A nanobody against YoeB, substitution by substitution

The starting design is a 119-residue nanobody that sits across strands and loops of the bacterial endoribonuclease YoeB, using its framework as well as its CDR loops.

Target sequence: MARTLQWDFDAWEDYLYWQSYDKKILKRINQLIKDIIRNPFDGIGKPEPLKKNLAGLWSRRIDDEHRIVYIIESDVIIILSCRGHYN

Starting design: QLQLVESGGGLVQPGGSLRLSCEASGFTVGTNTMYWYRQAPGKQRELVAFINRGGSTNYADSVKGRFTISRDNAKNTVYLQMNSLRPEDTAIYYCAKFEKGGNSLEGYWGKGTPVTVSS

The two are predicted to dock like this:
Amino acid sequence: MARTLQWDFDAWEDYLYWQSYDKKILKRINQLIKDIIRNPFDGIGKPEPLKKNLAGLWSRRIDDEHRIVYIIESDVIIILSCRGHYN
Amino acid sequence: QLQLVESGGGLVQPGGSLRLSCEASGFTVGTNTMYWYRQAPGKQRELVAFINRGGSTNYADSVKGRFTISRDNAKNTVYLQMNSLRPEDTAIYYCAKFEKGGNSLEGYWGKGTPVTVSS
């Protein structure tokens, strides 16, 4: 059964930022999302579960500076951020 | 100041029911996606349910059909009705929201309310 893809508004703003600012990073984000859909817990970008106040969420590396942060469930993937870091 | 306060946890027999509440202050639950998570001892925190700002809900497979998330915007409160409880539902239950502060994603959590399901 296919999952729906849900964007938090903050994440959608991040995505629009990259669409205007750096299409190489946007292309990387698109690759990551495709891979998350296929392999939610393994794959490109060094997937890892997050800790502390983000425990229960997952992260993959966009580059050295930026991360995509998401929630994975059987029915939905929620993108929470795709610009900046955390911590 | 954002605060989330869970209540309604307790000890219950298998097959029983509990209703958890999450009272929010410092923001409006009705304009946010609100999440219930749980964490059993020695395990990772896992998502149980969420309700988005449009009122659509989602549930983990393990609780689907037994748990219902809802909200009361007038009371700024989110609920988790838990029916047909099983020993594997034993955990601390947390209410959460996530929000970007500048370029940094932040998680806001309550202290949790413990639920024990045991005969």

Numbering is sequential along each chain. In the binder's CDR3, F98 and L105 cover a hydrophobic target patch of L54, L57, V69 and L80, while K100 forms a salt bridge with target D14. Binder Y35, F50 and R53 rest on other nonpolar side chains, and the framework meets target N53 and E73 through D75.

All structures are modelled, and every verdict on binding is a prediction drawn from them, not a measurement. Each mutant is built on and compared with the template, the best design so far.

What does N58->Y + E106->V do? Predicted binding stays about the same, so the template is kept. In CDR2, Y58 lies against target E73, D75 and V76, which asparagine only grazes, and hydrogen bonds to D75. In CDR3, V106 gives up glutamate's hydrogen bond to target N53. Gain and loss may cancel.

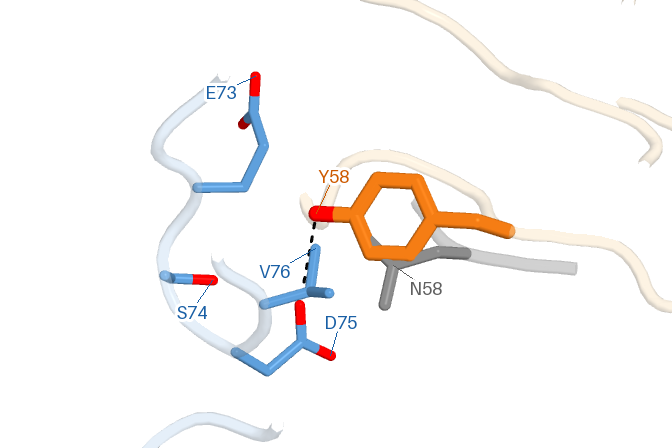
N58->Y beside target E73, S74, D75 and V76, with the old side chain gray, the new one orange and target residues blue. The close-ups each come from a single predicted structure, whose polar contacts are dashed; the text goes by what most predictions agree on, which may be fewer bonds.

How does N58->Y + F98->Y + N103->L fare? It is predicted to bind far better and becomes the template. Y58 makes the contacts just described, and Y98 keeps phenylalanine's hold on target L54, L57 and L80. L103 turns a glancing approach into packing against target R83 and G84, with a backbone hydrogen bond to H85. A better seated CDR3 may help, but no substitution can take the credit alone.

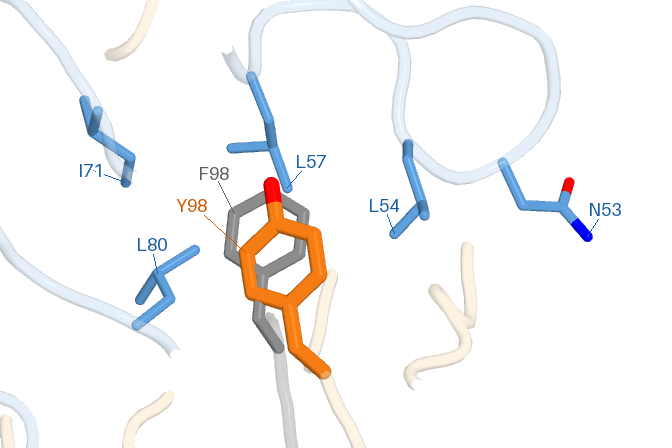
F98->Y among target L54, L57 and L80.

What follows from G54->R + Y58->H + L105->F? The modelled interaction gets weaker. F105 reaches more of the target's hydrophobic patch than leucine, yet H58 loses the hydrogen bond to target D75, and binder R54 finds no steady partner. Extra contact in one place does not guarantee a net gain.

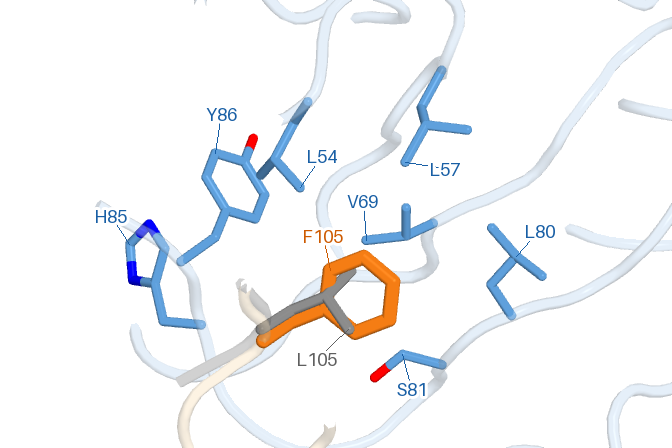
L105->F with target L54, L57, V69, L80 and S81.

And M34->V + G55->A + S104->T + E106->V? The predicted effect is positive, and all four enter the template. In CDR3, T104 settles against target Y86, which serine only brushes, plausibly through its added methyl group. Binder 106 stays at the fringe, and 34 and 55 make no steady contact, so their share is unclear.

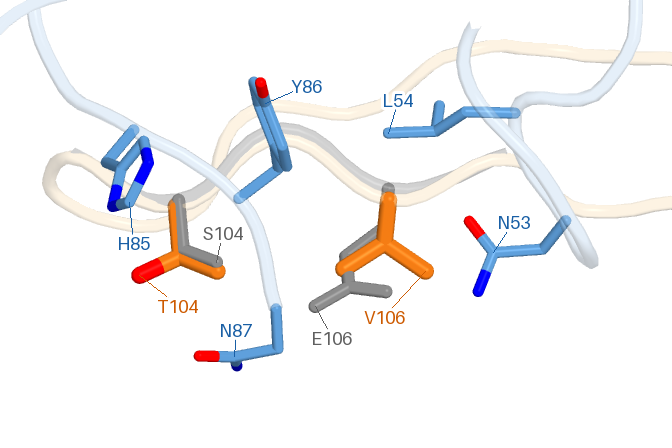
S104->T + E106->V near target N53, L54 and Y86.

Where does T33->M + F50->L + N52->L + Y98->F land? It comes out far behind in the prediction. In CDR1, M33 replaces a hydrogen bond to target D8 with nonpolar contact, probably a poor trade beside a carboxylate. F98 loses target L80, and binder Y58 loses its bond to target D75. L50 still meets target I78 and L52 reaches target Q6, evidently without compensating.

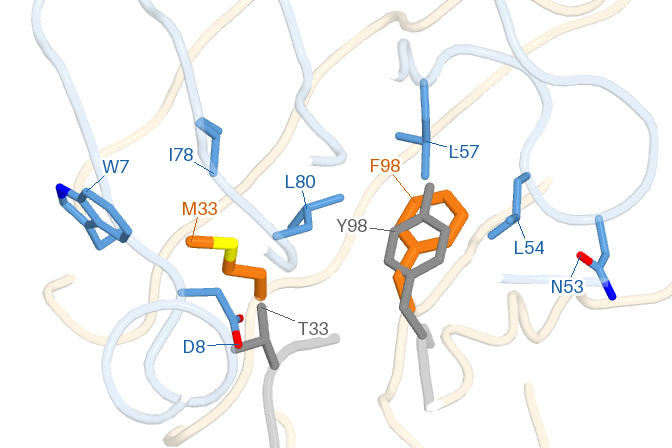
Y98->F + T33->M with target D8, L54, L57, I78 and L80.

What about R53->M + L105->V? This mutant is predicted to bind far worse. M53 touches target F9 as arginine does. The shorter V105 keeps target L54 but loses V69 and the backbone hydrogen bond to H85, while binder Y98 slips off L54. Leucine's reach may help seat CDR3, though the lost arginine could also matter.

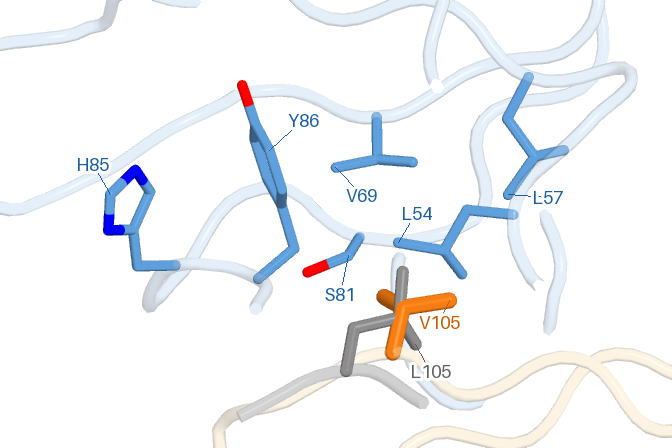
L105->V near target L54, V69 and H85.

How does T33->R + F50->M + G54->F + T104->K compare? The predicted effect is negative. R33 gains a salt bridge with target D8, and F54 leans on target F9. However, M50 only skims target I78, K104 leaves target Y86, and binder L105 loses its backbone bond to H85. These losses seem to outweigh the new charge pair.

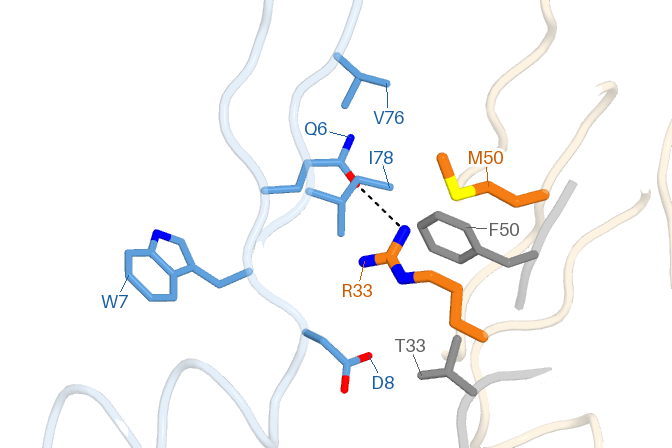
T33->R + F50->M beside target Q6, D8 and I78.

What happens with Y58->W + Y98->L? The modelled interaction gets much weaker. W58 retains the hydrogen bond to target D75 but no longer lies against that residue. L98 holds target L57 and L80 while losing L54, which suggests that a ring spans this patch better than a branched chain.

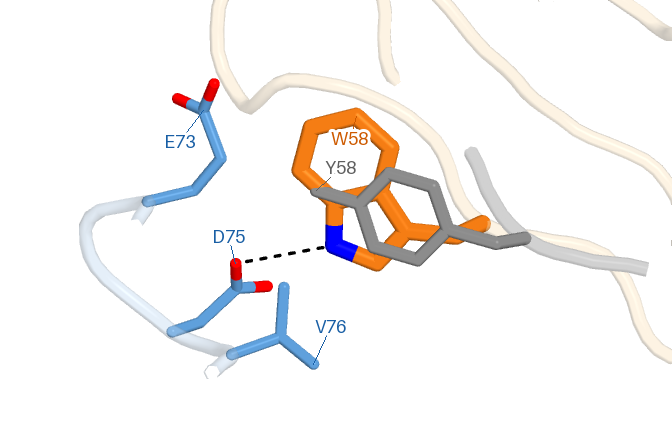
Y58->W with target E73, D75 and V76.

Which way does Y58->N + Y98->F + L103->N + V106->E go? Restoring these starting residues has a large negative predicted effect. N58 keeps only target V76, and N103 loses target G84, while F98 still meets the same leucines. The result supports the earlier substitutions as a group without separating them.

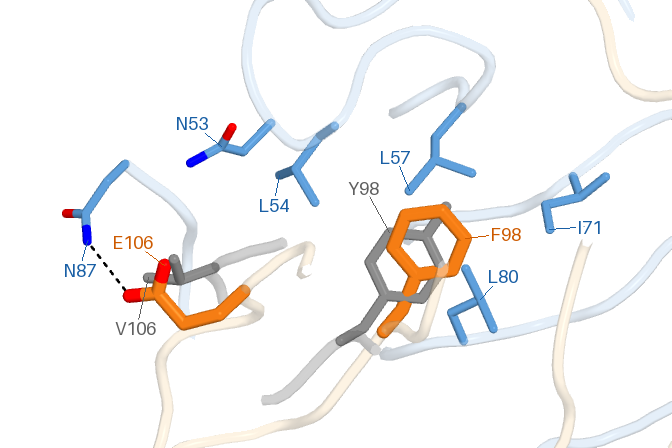
Y98->F + V106->E near target L54, L57, L80 and N87.

What comes of F50->D + T104->P? It is predicted to bind worse. D50 trades hydrophobic contact with target I78 for a hydrogen bond to Q6. P104 stays against target Y86, but neighbouring binder L103 loses target R83 and H85, perhaps because proline constrains the loop. The salt bridge from binder K64 to target D75 also goes.

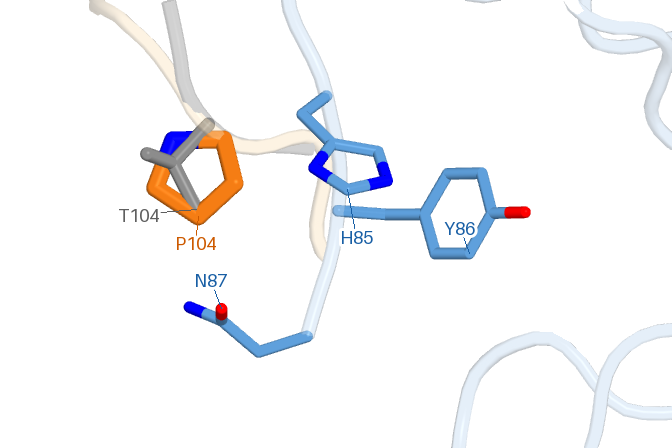
T104->P beside target H85, Y86 and N87.

How about Y58->F + Y98->R? It falls far behind in the prediction, and the nanobody shifts on the target. R98 leaves the leucine patch for salt bridges with target D10 and D14, while binder K100 loses its hydrogen bonds to target S81 and R83. F58 has no hydroxyl to offer target D75. A charge at 98 seems to pull the interface into a poorer arrangement.

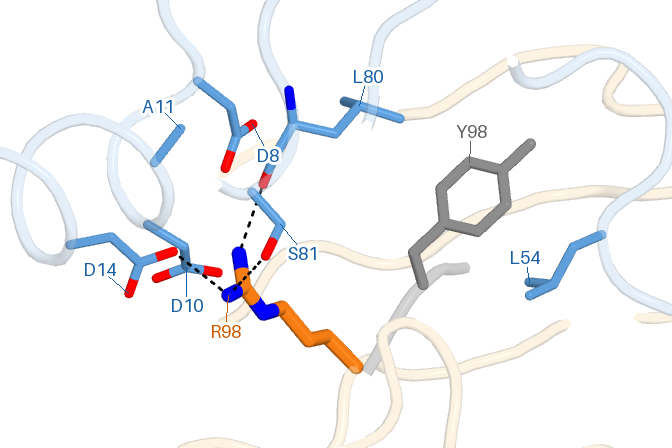
Y98->R with target D10, D14, L80 and S81.

What is the effect of Y98->W + K100->Y? Predicted binding is far worse. W98 reaches the same target leucines as tyrosine. Y100 keeps a hydrogen bond to the backbone of target R83 but forfeits the D14 salt bridge and the S81 hydrogen bond. Losing lysine is the likelier cause, although tryptophan's bulk may contribute.

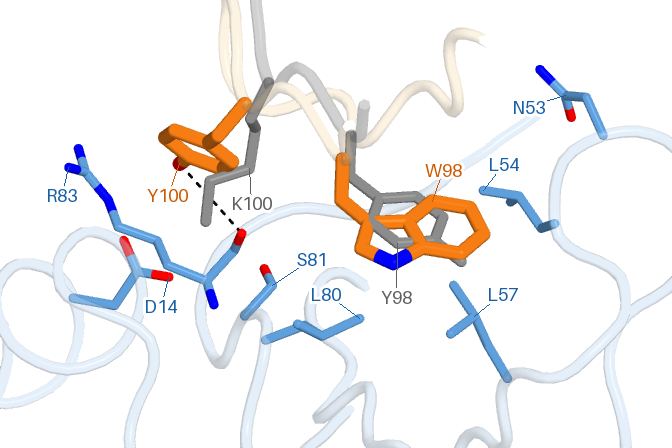
Y98->W + K100->Y among target D14, L54, L57, S81 and R83.

Where does Y35->D + L103->T + V106->Y + G107->M lead? The predicted effect is strongly negative, and the mutant cannot be placed reliably on the target. In the template, binder Y35 touches target I71, L103 lies along target R83 and G84, and G107 bonds through its backbone to target N53. Any of these might be disturbed, but the new contacts are unknown.

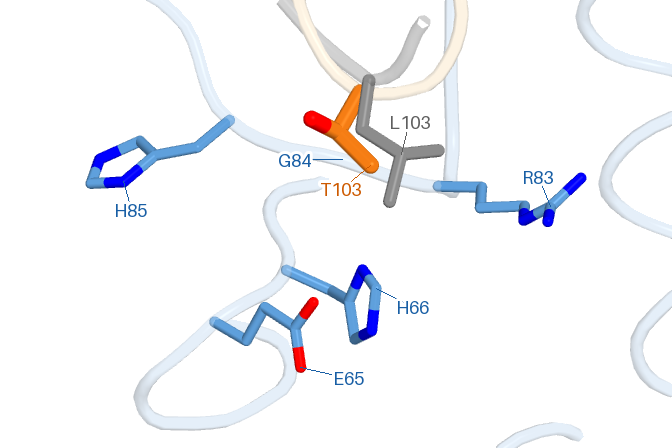
L103->T near target R83, G84 and H85.

What does G30->S + G101->D bring? It comes out ahead in the prediction and becomes the template. Neither position, in CDR1 and CDR3 respectively, touches the target steadily before or after, so contacts do not explain the gain. Replacing flexible glycines might steady the loops.

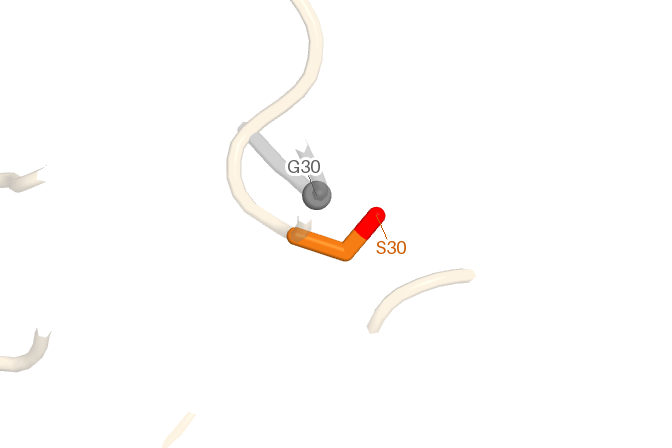
G30->S, with no target residue close enough to draw.

How does G54->Y + Y98->F + E99->A + D101->E turn out? The modelled interaction weakens. Y54 gains contact with target F9, F98 keeps the target leucines, and binder 99 and 101 stay out of the interface. The cost may be indirect, since binder T33 and D61 lose their hydrogen bonds to target D8 and S74.

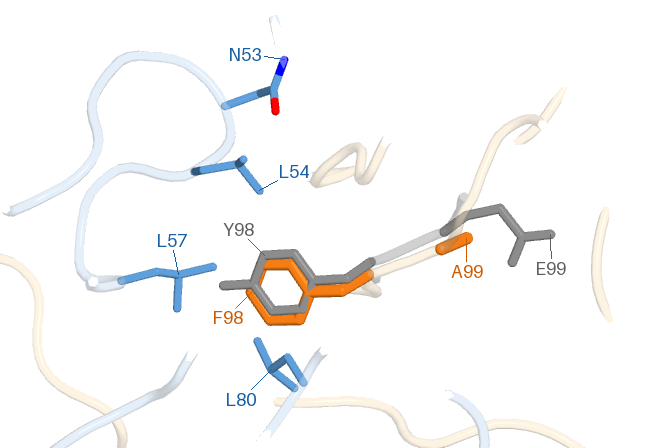
Y98->F + E99->A with target N53, L54, L57 and L80.

And what of T104->N + L105->K? It is predicted to bind far worse. N104 exchanges contact with target Y86 for hydrogen bonds to H85 and N87. K105 adds bonds to target S81, R83 and N87 but abandons L54 and V69. Polar groups must shed water to bond, so these gains probably cannot repay the lost hydrophobic contact.

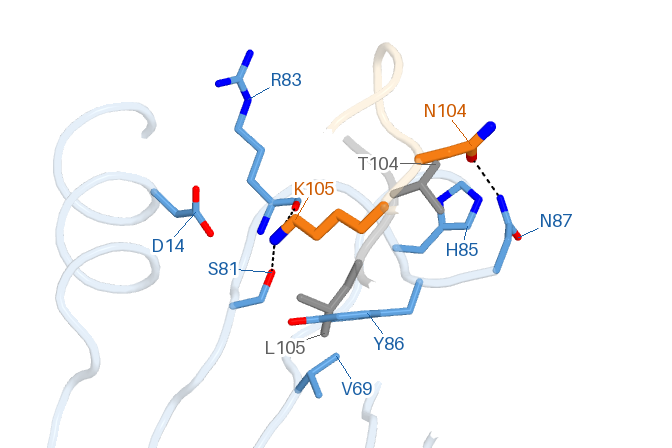
L105->K + T104->N near target V69, S81, R83, H85 and N87.

The best design overall carries G30->S + M34->V + G55->A + N58->Y + F98->Y + G101->D + N103->L + S104->T + E106->V. It is predicted to bind far better than the start, with a confidently modelled interface.

Final design: QLQLVESGGGLVQPGGSLRLSCEASGFTVSTNTVYWYRQAPGKQRELVAFINRGASTYYADSVKGRFTISRDNAKNTVYLQMNSLRPEDTAIYYCAKYEKDGLTLVGYWGKGTPVTVSS

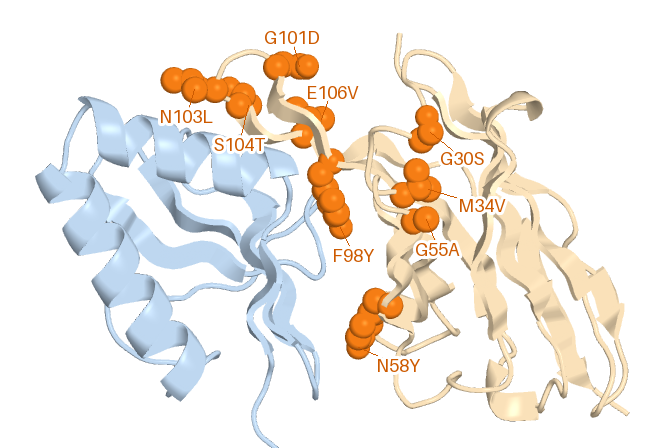
The whole final complex, target pale blue and binder pale orange, with side chains that differ from the start as orange spheres.

So what does YoeB want from a binder? The predictions favor a CDR3 that covers the target's hydrophobic patch with tyrosine at 98 and leucine at 105, while lysine at 100 pairs with target D14. They favor leucine at 103 and threonine at 104 along target R83 to Y86, with backbone hydrogen bonds to H85. Around this core, they favor tyrosine at 58 and lysine at 64 for target D75, phenylalanine at 50 for target I78, and a small hydrogen-bonding threonine at 33 for target D8.

Because the substitutions come in groups, each preference is an inference. Still, the predictions argue against charged or smaller side chains at binder 98 and 105, against giving up K100, and against buying new polar bonds at the expense of existing hydrophobic contact.